The starting design was a 78-residue minibinder with three helices, modelled against a DUF2188 domain-containing protein.

Target sequence: MPWNKTDYPPSMKNLEPRVRNKAIEIANALLGEGYEEGRSIAIATAQAEEWNENHPEGETKTQTKSGKSDHSSSKKADSSGHASDHRNIHVVPREDGWAVKKEGKEKPEQIYDVKDEAVKAAKEIVSSKNIRLIIHDKQGKIQTSKIYN

Starting binder sequence: SEEYELMSEEEMIEYMREMVEEMRSIAPAELANIFRRIYKIYARRIRRAAAKGDEKAALDLMQRFYQKKLFFKELAAQ

Modelled complex:
Amino acid sequence: MPWNKTDYPPSMKNLEPRVRNKAIEIANALLGEGYEEGRSIAIATAQAEEWNENHPEGETKTQTKSGKSDHSSSKKADSSGHASDHRNIHVVPREDGWAVKKEGKEKPEQIYDVKDEAVKAAKEIVSSKNIRLIIHDKQGKIQTSKIYN
Amino acid sequence: SEEYELMSEEEMIEYMREMVEEMRSIAPAELANIFRRIYKIYARRIRRAAAKGDEKAALDLMQRFYQKKLFFKELAAQ
């Protein structure tokens, strides 16, 4: 399925347009070679970002091929997965107040009228669990993150 | 207030390193390596923004990297 400037993966939405267009080009090429969609997007994103770092906007075509990523060999990460529910906790703004929620989950654990109360509650949830608490501002952007042991 | 205190450059990098380590534990090695390559780019850009005193630009970059983690985490779950 070919991507284009108006129909691209959601994960590319936050890329600068120049980088996004390059990622689309690379992802389409990888799809044409038979790569799986998710893998194509991941590879394309990294290559586009690397390309952008090596080809600053406004430069003529100067082939500078010095920037190189770390080629550390793959090693078997133990992915046995503590599949327990130790997700990081977020305090995010909502229309109805401030939500304490697990990372990646839409449904909040609890909603509070006041940010300080949400933060206090979230601190109690994460304390002594080695779970990171991420606090967002009113615009929804990450402001603070901290682990409470 | 303490809950409104913005992340420092050092805190941003620390959090991003933790994201890389999380990805290494939950994702196939290839995917985790790709994510680490992206981390190196964003860490460099954040340091450059912070060196110019552009704290908002540095935070924006960290937010963009966080969004990439969420996507890679979904890929790893498939």
């Amino acid at each position: 399925m070919p991507w284009n400037k108006t129909d691209y993966p959601p994960s590319m939405k936050n890329l600068e347009p120049r980088v996004r267009n390059k990622a689309i080009e690379i992802a389409n090429a990888l799809l044409g070679e038979g790569y799986e969609e998710g893998r194509s997007i991941a590879i394309a994103t990294a290559q586009a970002e690397e390309w952008n770092e090596n080809h600053p906007e406004g430069e003529t075509k100067t082939q500078t091929k010095s920037g190189k990523s770390d080629h550390s060999s793959s090693k078997k990460a133990d992915s046995s997965g503590h599949a327990s529910d130790h997700r990081n906790i977020h305090v995010v703004p909502r229309e109805d107040g401030w939500a304490v929620k697990k990372e990646g989950k839409e449904k909040p654990e609890q909603i509070y009228d006041v940010k300080d109360e949400a933060v206090k509650a979230a601190k109690e949830i994460v304390s002594s669990k080695n779970i990171r608490l991420i606090i967002h501002d009113k615009q929804g952007k990450i402001q603070t993150s901290k682990i409470y042991n | 207030s303490e809950e409104y205190e913005l992340m420092s450059e050092e805190e941003m990098i620390e959090y991003m390193r933790e994201m890389v380590e999380e990805m290494r534990s939950i994702a196939p090695a290839e995917l985790a390596n790709i994510f680490r390559r992206i981390y190196k780019i964003y860490a460099r850009r954040i340091r450059r923004a912070a060196a110019k005193g552009d704290e908002k630009a540095a935070l924006d970059l960290m937010q963009r990297f966080y969004q990439k983690k969420l996507f890679f985490k979904e890929l790893a779950a498939q």

The binder's N-terminal loop paired backbones with a target strand, joining binder Met7 to target Gln143. Helix 1 met target Arg132 and Ile134, while helix 2 lay along a target helix bearing the acidic Glu49, Glu50 and Glu53. Helix 3 reached from target Ile142 to that same helix. All structures and effects on binding described here were computed by a prediction model, and none was measured in a laboratory.

## Design 1

Replacing Ser25 with Arg and Asn33 with Ser left the ranking essentially level with the parent, meaning the best design so far. Both serines had only grazed the target, and neither new side chain found a lasting partner. The starting design remained the parent.

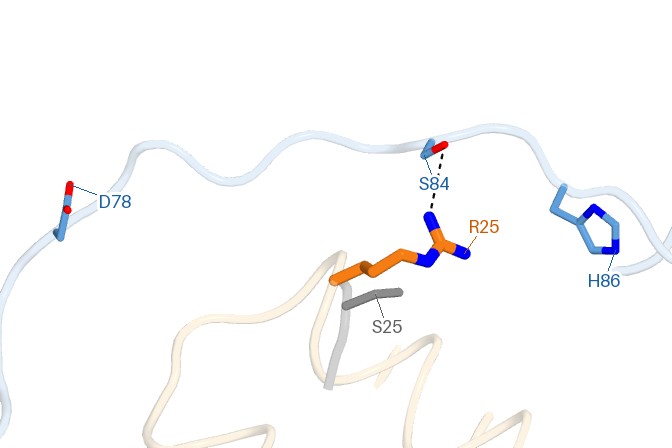
Ser25 to Arg near target Asp78, Ser84 and His86, with the old side chain gray, the new one orange and target residues blue. Only one of the repeated predictions is pictured each time, with dashes for its possible hydrogen bonds; some don't hold up in repeat predictions, and the text doesn't count them.

## Design 2

Asn33 to Tyr with Gln63 to Arg ranked about the same. The new ring on helix 2 rested against target His90, Ile134 and Ile142. On helix 3, however, position 63 lost its packing against target Lys141 and its hydrogen bond to the target Ile142 backbone. Gains and losses may have cancelled, and neither replacement was kept.

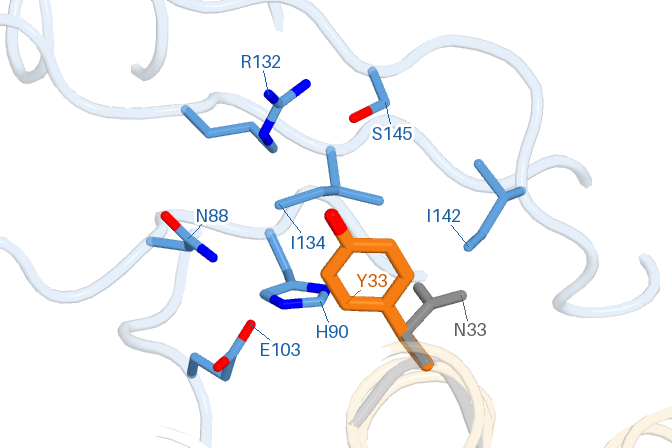
Asn33 to Tyr near target His90, Ile134 and Ile142, with the parent laid onto the new pose.

## Design 3

Tyr4 to Lys and Arg45 to Thr were together predicted to impair binding severely. Binder Tyr4 had brushed target Lys115 and Gln143, and binder Arg45 had formed a salt bridge with target Glu49. The variant could not be placed reliably, so its contacts were unknown. Losing a charge pair or bringing two lysines together might have contributed.

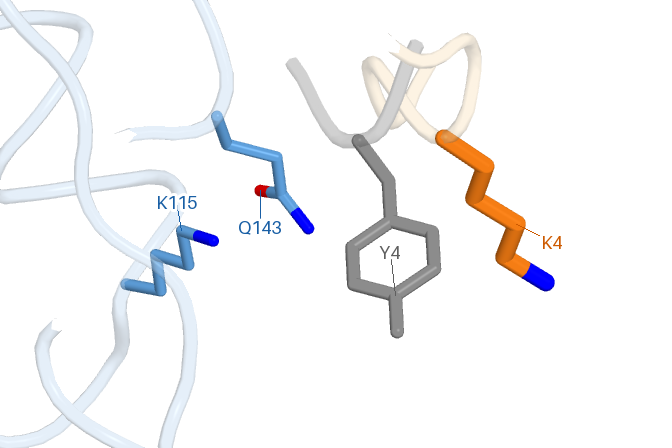
Tyr4 to Lys near target Lys115 and Gln143, with the variant laid onto the parent's pose.

## Design 4

Gln63 to Asn, alone, ranked better and gave a new parent. Asparagine carries the same amide on a chain one carbon shorter. It preserved the contact with target Lys141 and the hydrogen bond to the target Ile142 backbone, and added packing against that isoleucine, possibly reflecting a closer fit.

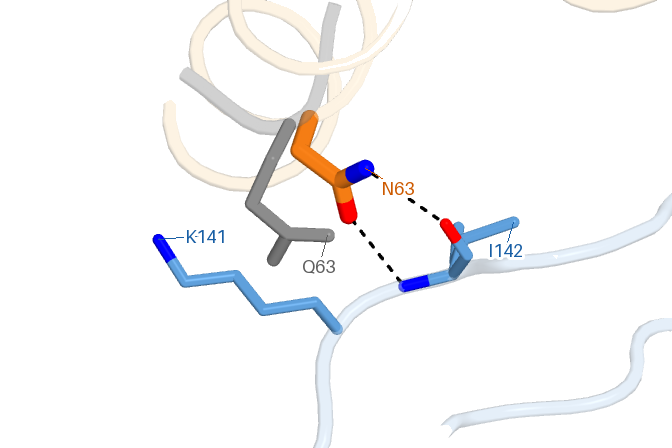
Gln63 to Asn beside target Lys141 and Ile142.

## Design 5

Glu3 to Pro with Asn63 to Gln ranked worse. Binder position 3 had no persistent contact in either form. The restored glutamine still bonded to the target backbone but lacked asparagine's packing against target Lys141 and Ile142. This agreed with design 4, although an effect of the proline could not be excluded.

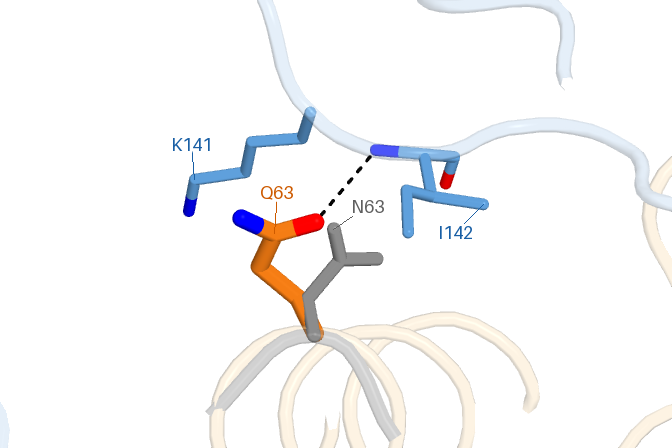
Asn63 to Gln beside target Lys141 and Ile142.

## Design 6

Combining Arg37 to Trp with Asn63 to Asp was predicted to impair binding. On helix 2, a salt bridge to target Glu50 gave way to tryptophan lying against target Gln47. Binder Asp63 kept the bond to the target Ile142 backbone but no longer packed against that residue. The binder also shifted, separating its Glu30 from target Arg39, so lost charge pairs may have mattered.

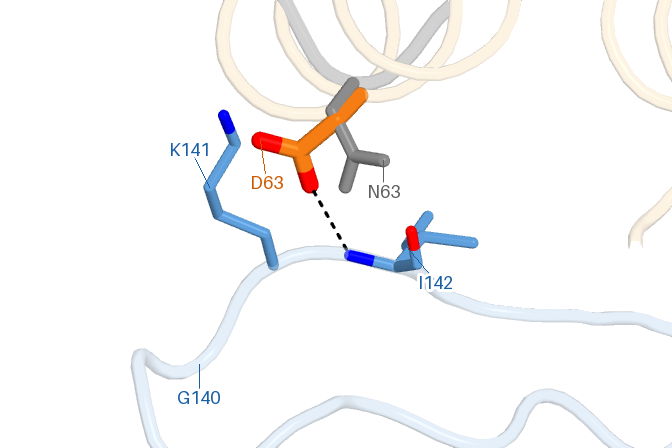
Asn63 to Asp near target Gly140, Lys141 and Ile142, with the parent laid onto the new pose.

## Design 7

Ala29 to Lys and Lys40 to Glu made little difference to the ranking. Neither helix 2 position had held the target steadily, and afterwards Lys29 only skimmed target Glu50. Although the pose moved, charge changes at these positions seemed tolerated. Design 4 remained the parent.

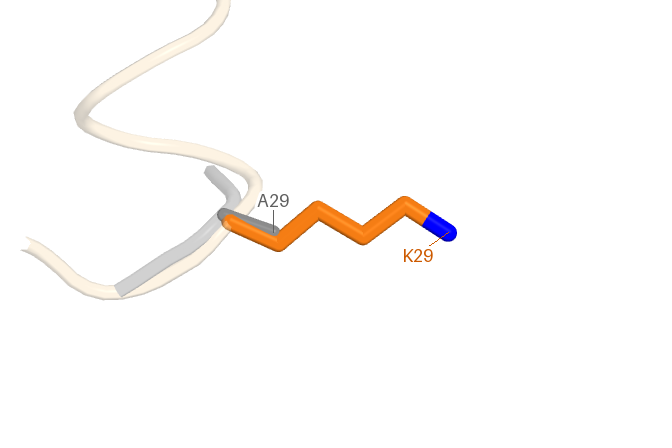
Ala29 to Lys, with the parent laid onto the new pose and no target residue near enough to draw.

## Design 8

With Tyr15 to Gln and Ile34 to Trp, the design ranked far worse. The helix 1 tyrosine had covered target Arg132, Ile134 and Ser145, whereas glutamine touched the arginine and hydrogen-bonded to the serine but missed the isoleucine. On helix 2, tryptophan kept target Ile43 and exchanged target Ala42 for Ala46 and Gln47. The binder shifted and its Met7 lost the backbone pairing. Either the missing ring or the added bulk could have unsettled the fit.

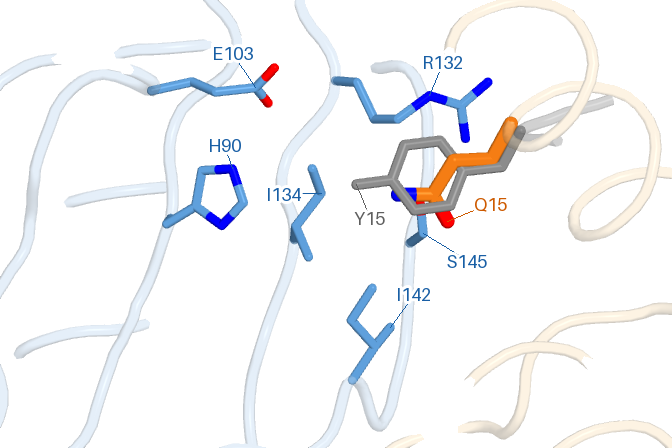
Tyr15 to Gln among target residues including Arg132, Ile134 and Ser145.

## Design 9

Glu22 to Tyr with Met62 to Phe was predicted to improve binding, and both were carried forward. The helix 1 glutamate had sat near two other negative charges, target Asp85 and Glu103. Neutral tyrosine stayed against the aspartate and hydrogen-bonded to target His86, while binder Lys69 gained a salt bridge to that aspartate. On helix 3, phenylalanine leaned on target Ile142 as methionine had. Reduced repulsion, firmer hydrophobic packing or both may have helped.

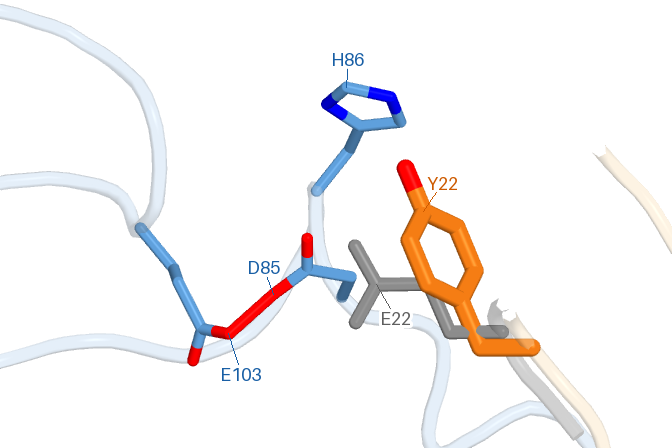
Glu22 to Tyr near target Asp85, His86 and Glu103.

## Design 10

Two reversions, Tyr22 to Glu and Asn63 to Gln, ranked far worse than the new parent. Negative charge returned beside target Glu103, the tyrosine's contacts vanished, and binder Lys69 and Lys73 lost their salt bridges to target Asp85. Glutamine retained asparagine's partners this time, so the contacts did not explain any cost at position 63.

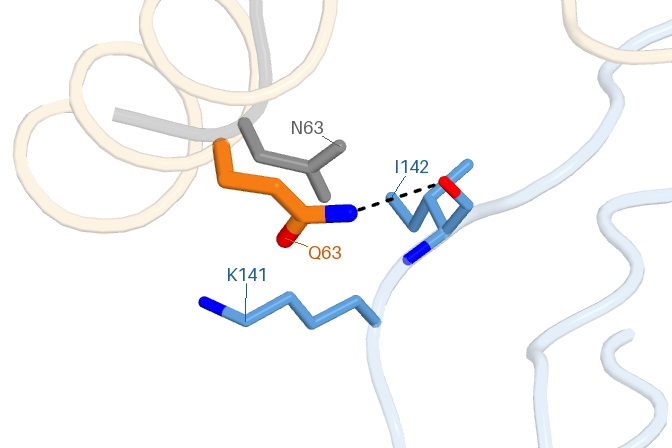
Asn63 to Gln next to target Lys141 and Ile142.

## Design 11

Ile38 to Glu left predicted binding about unchanged and was not kept. Isoleucine had rested on target Ala46, but the binder moved and glutamate instead lay against target Tyr35 and hydrogen-bonded to it. Helix 2 lost salt bridges to target Arg39 and Glu50, while binder Lys68 gained one to target Glu33. A similar ranking thus concealed a different arrangement.

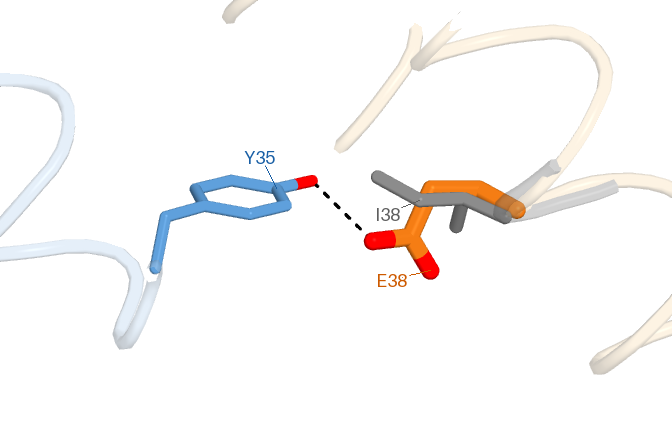
Ile38 to Glu near target Tyr35, with the parent laid onto the new pose.

## Design 12

The ranking hardly moved with Arg36 to Gln and Lys69 to Gly, and the parent stayed. Binder position 36 lost only a glancing contact with target Ser74, but glycine removed helix 3 salt bridges to target Asp85 and Glu103. These appeared dispensable, perhaps because charge pairs often gain little over contact with water.

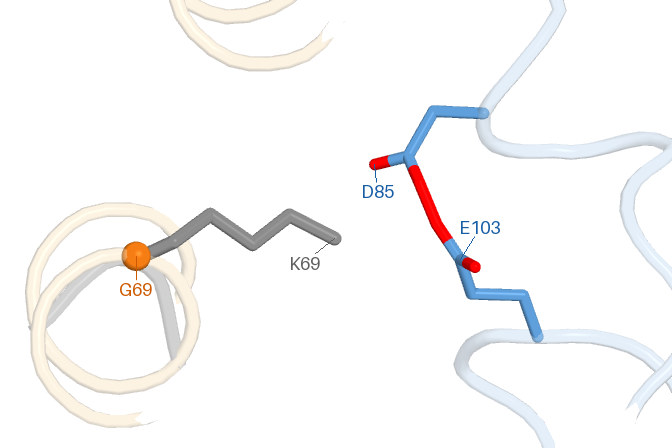
Lys69 to Gly near target Asp85 and Glu103.

## Design 13

Tyr22 to Glu paired with Ile38 to Glu ranked about level with the parent and was not adopted. Binder position 22 gave up target Asp85 and His86 and again faced the like charge of target Glu103. Binder position 38 switched from target Ala46 to Tyr35, as in design 11. The shifted pose may have softened any penalty from Glu22, or the drop in design 10 may have depended on Gln63.

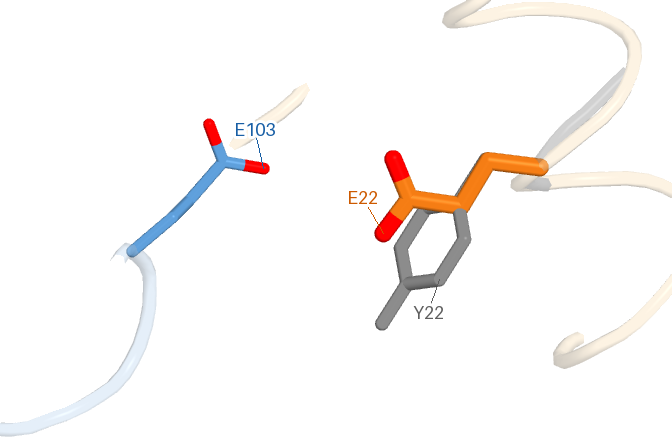
Tyr22 to Glu near target Glu103, with the parent laid onto the new pose.

## Design 14

Arg44 to His with Asn63 to Arg ranked better, and both entered the parent. Binder position 44 lost only a faint contact with target Glu53. The long, positive Arg63 formed a salt bridge with target Asp137 while preserving the Lys141 contact and the bond to the Ile142 backbone. Helix 2 also settled differently along the target helix. The new bridge was a plausible contributor, but arginine had found no steady partner in design 2, so its value probably depended on the surrounding sequence and pose.

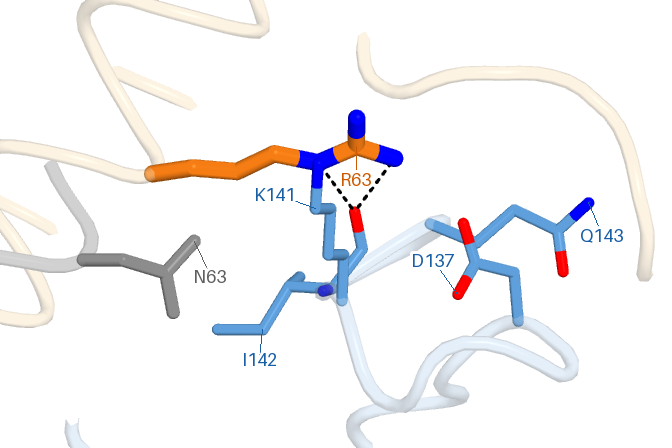
Asn63 to Arg near target Asp137, Lys141, Ile142 and Gln143, with the parent laid onto the new pose.

## Design 15

Glu3 to Tyr had no clear effect on predicted binding and was left behind. Neither side chain engaged the target consistently from this loop position, which probably explained the indifference.

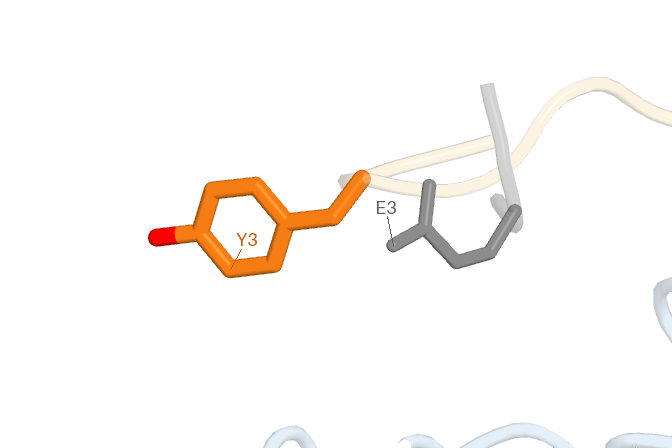
Glu3 to Tyr, with the parent laid onto the new pose and no target residue near enough to draw.

## Design 16

Leu31 to Phe with Phe72 to Glu was predicted to impair binding greatly. Binder Leu31 had nestled against target Ala42 and Ile43, and binder Phe72 against target Ala46. No dependable pose emerged for the variant. A larger ring may have crowded this nonpolar patch, or a charge may have been costly to bury there.

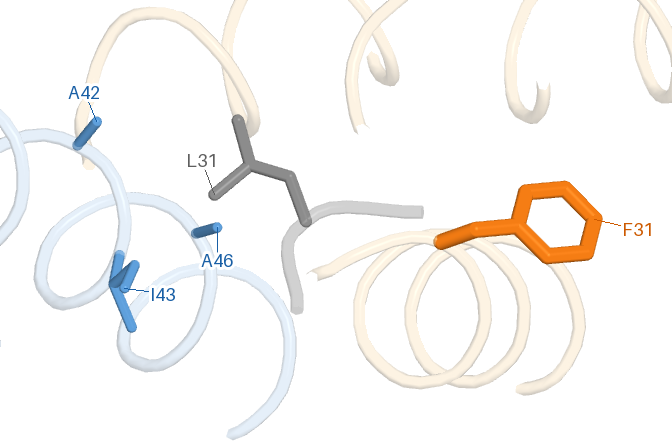
Leu31 to Phe near target Ala42, Ile43 and Ala46, with the variant laid onto the parent's pose.

## The final design and what the predictions favored

Design 14 was the best overall and ranked far better than the start, carrying Glu22 to Tyr, Arg44 to His, Met62 to Phe and Gln63 to Arg.

Final binder sequence: SEEYELMSEEEMIEYMREMVEYMRSIAPAELANIFRRIYKIYAHRIRRAAAKGDEKAALDLFRRFYQKKLFFKELAAQ

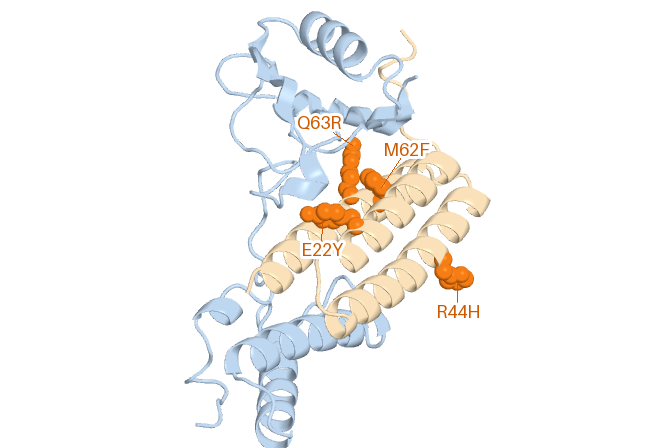
The final complex, with the target pale blue, the binder pale orange and side chains that differ from the start as orange spheres.

Along the target's strands, the predictions favored a polar residue at binder position 63 that bonded to the target Ile142 backbone. Asparagine outranked glutamine, and arginine reaching target Asp137 did better still when accompanied by binder His44. The best design also retained the Met7 backbone pairing and the Tyr15 ring over target Arg132 and Ile134. Aromatic residues at binder positions 22 and 62, against target Asp85 and Ile142 respectively, were favored as a pair.

Along the target helix, the favored arrangement put the binder's hydrophobic Leu31, Ile34 and Phe72 over target Ala42, Ile43 and Ala46, with the binder's positive Arg37, Arg45 and Lys68 facing the neighboring glutamates. Binder positions 25, 29, 36, 40 and 69 tolerated the replacements tried.

The predictions argued most strongly against four binder combinations: Lys4 with Thr45, Gln15 with Trp34, Glu22 with Gln63, and Phe31 with Glu72. Each exchanged an aromatic side chain for a polar or charged one, so preserving those rings looked prudent, although none of those exchanges was tested alone.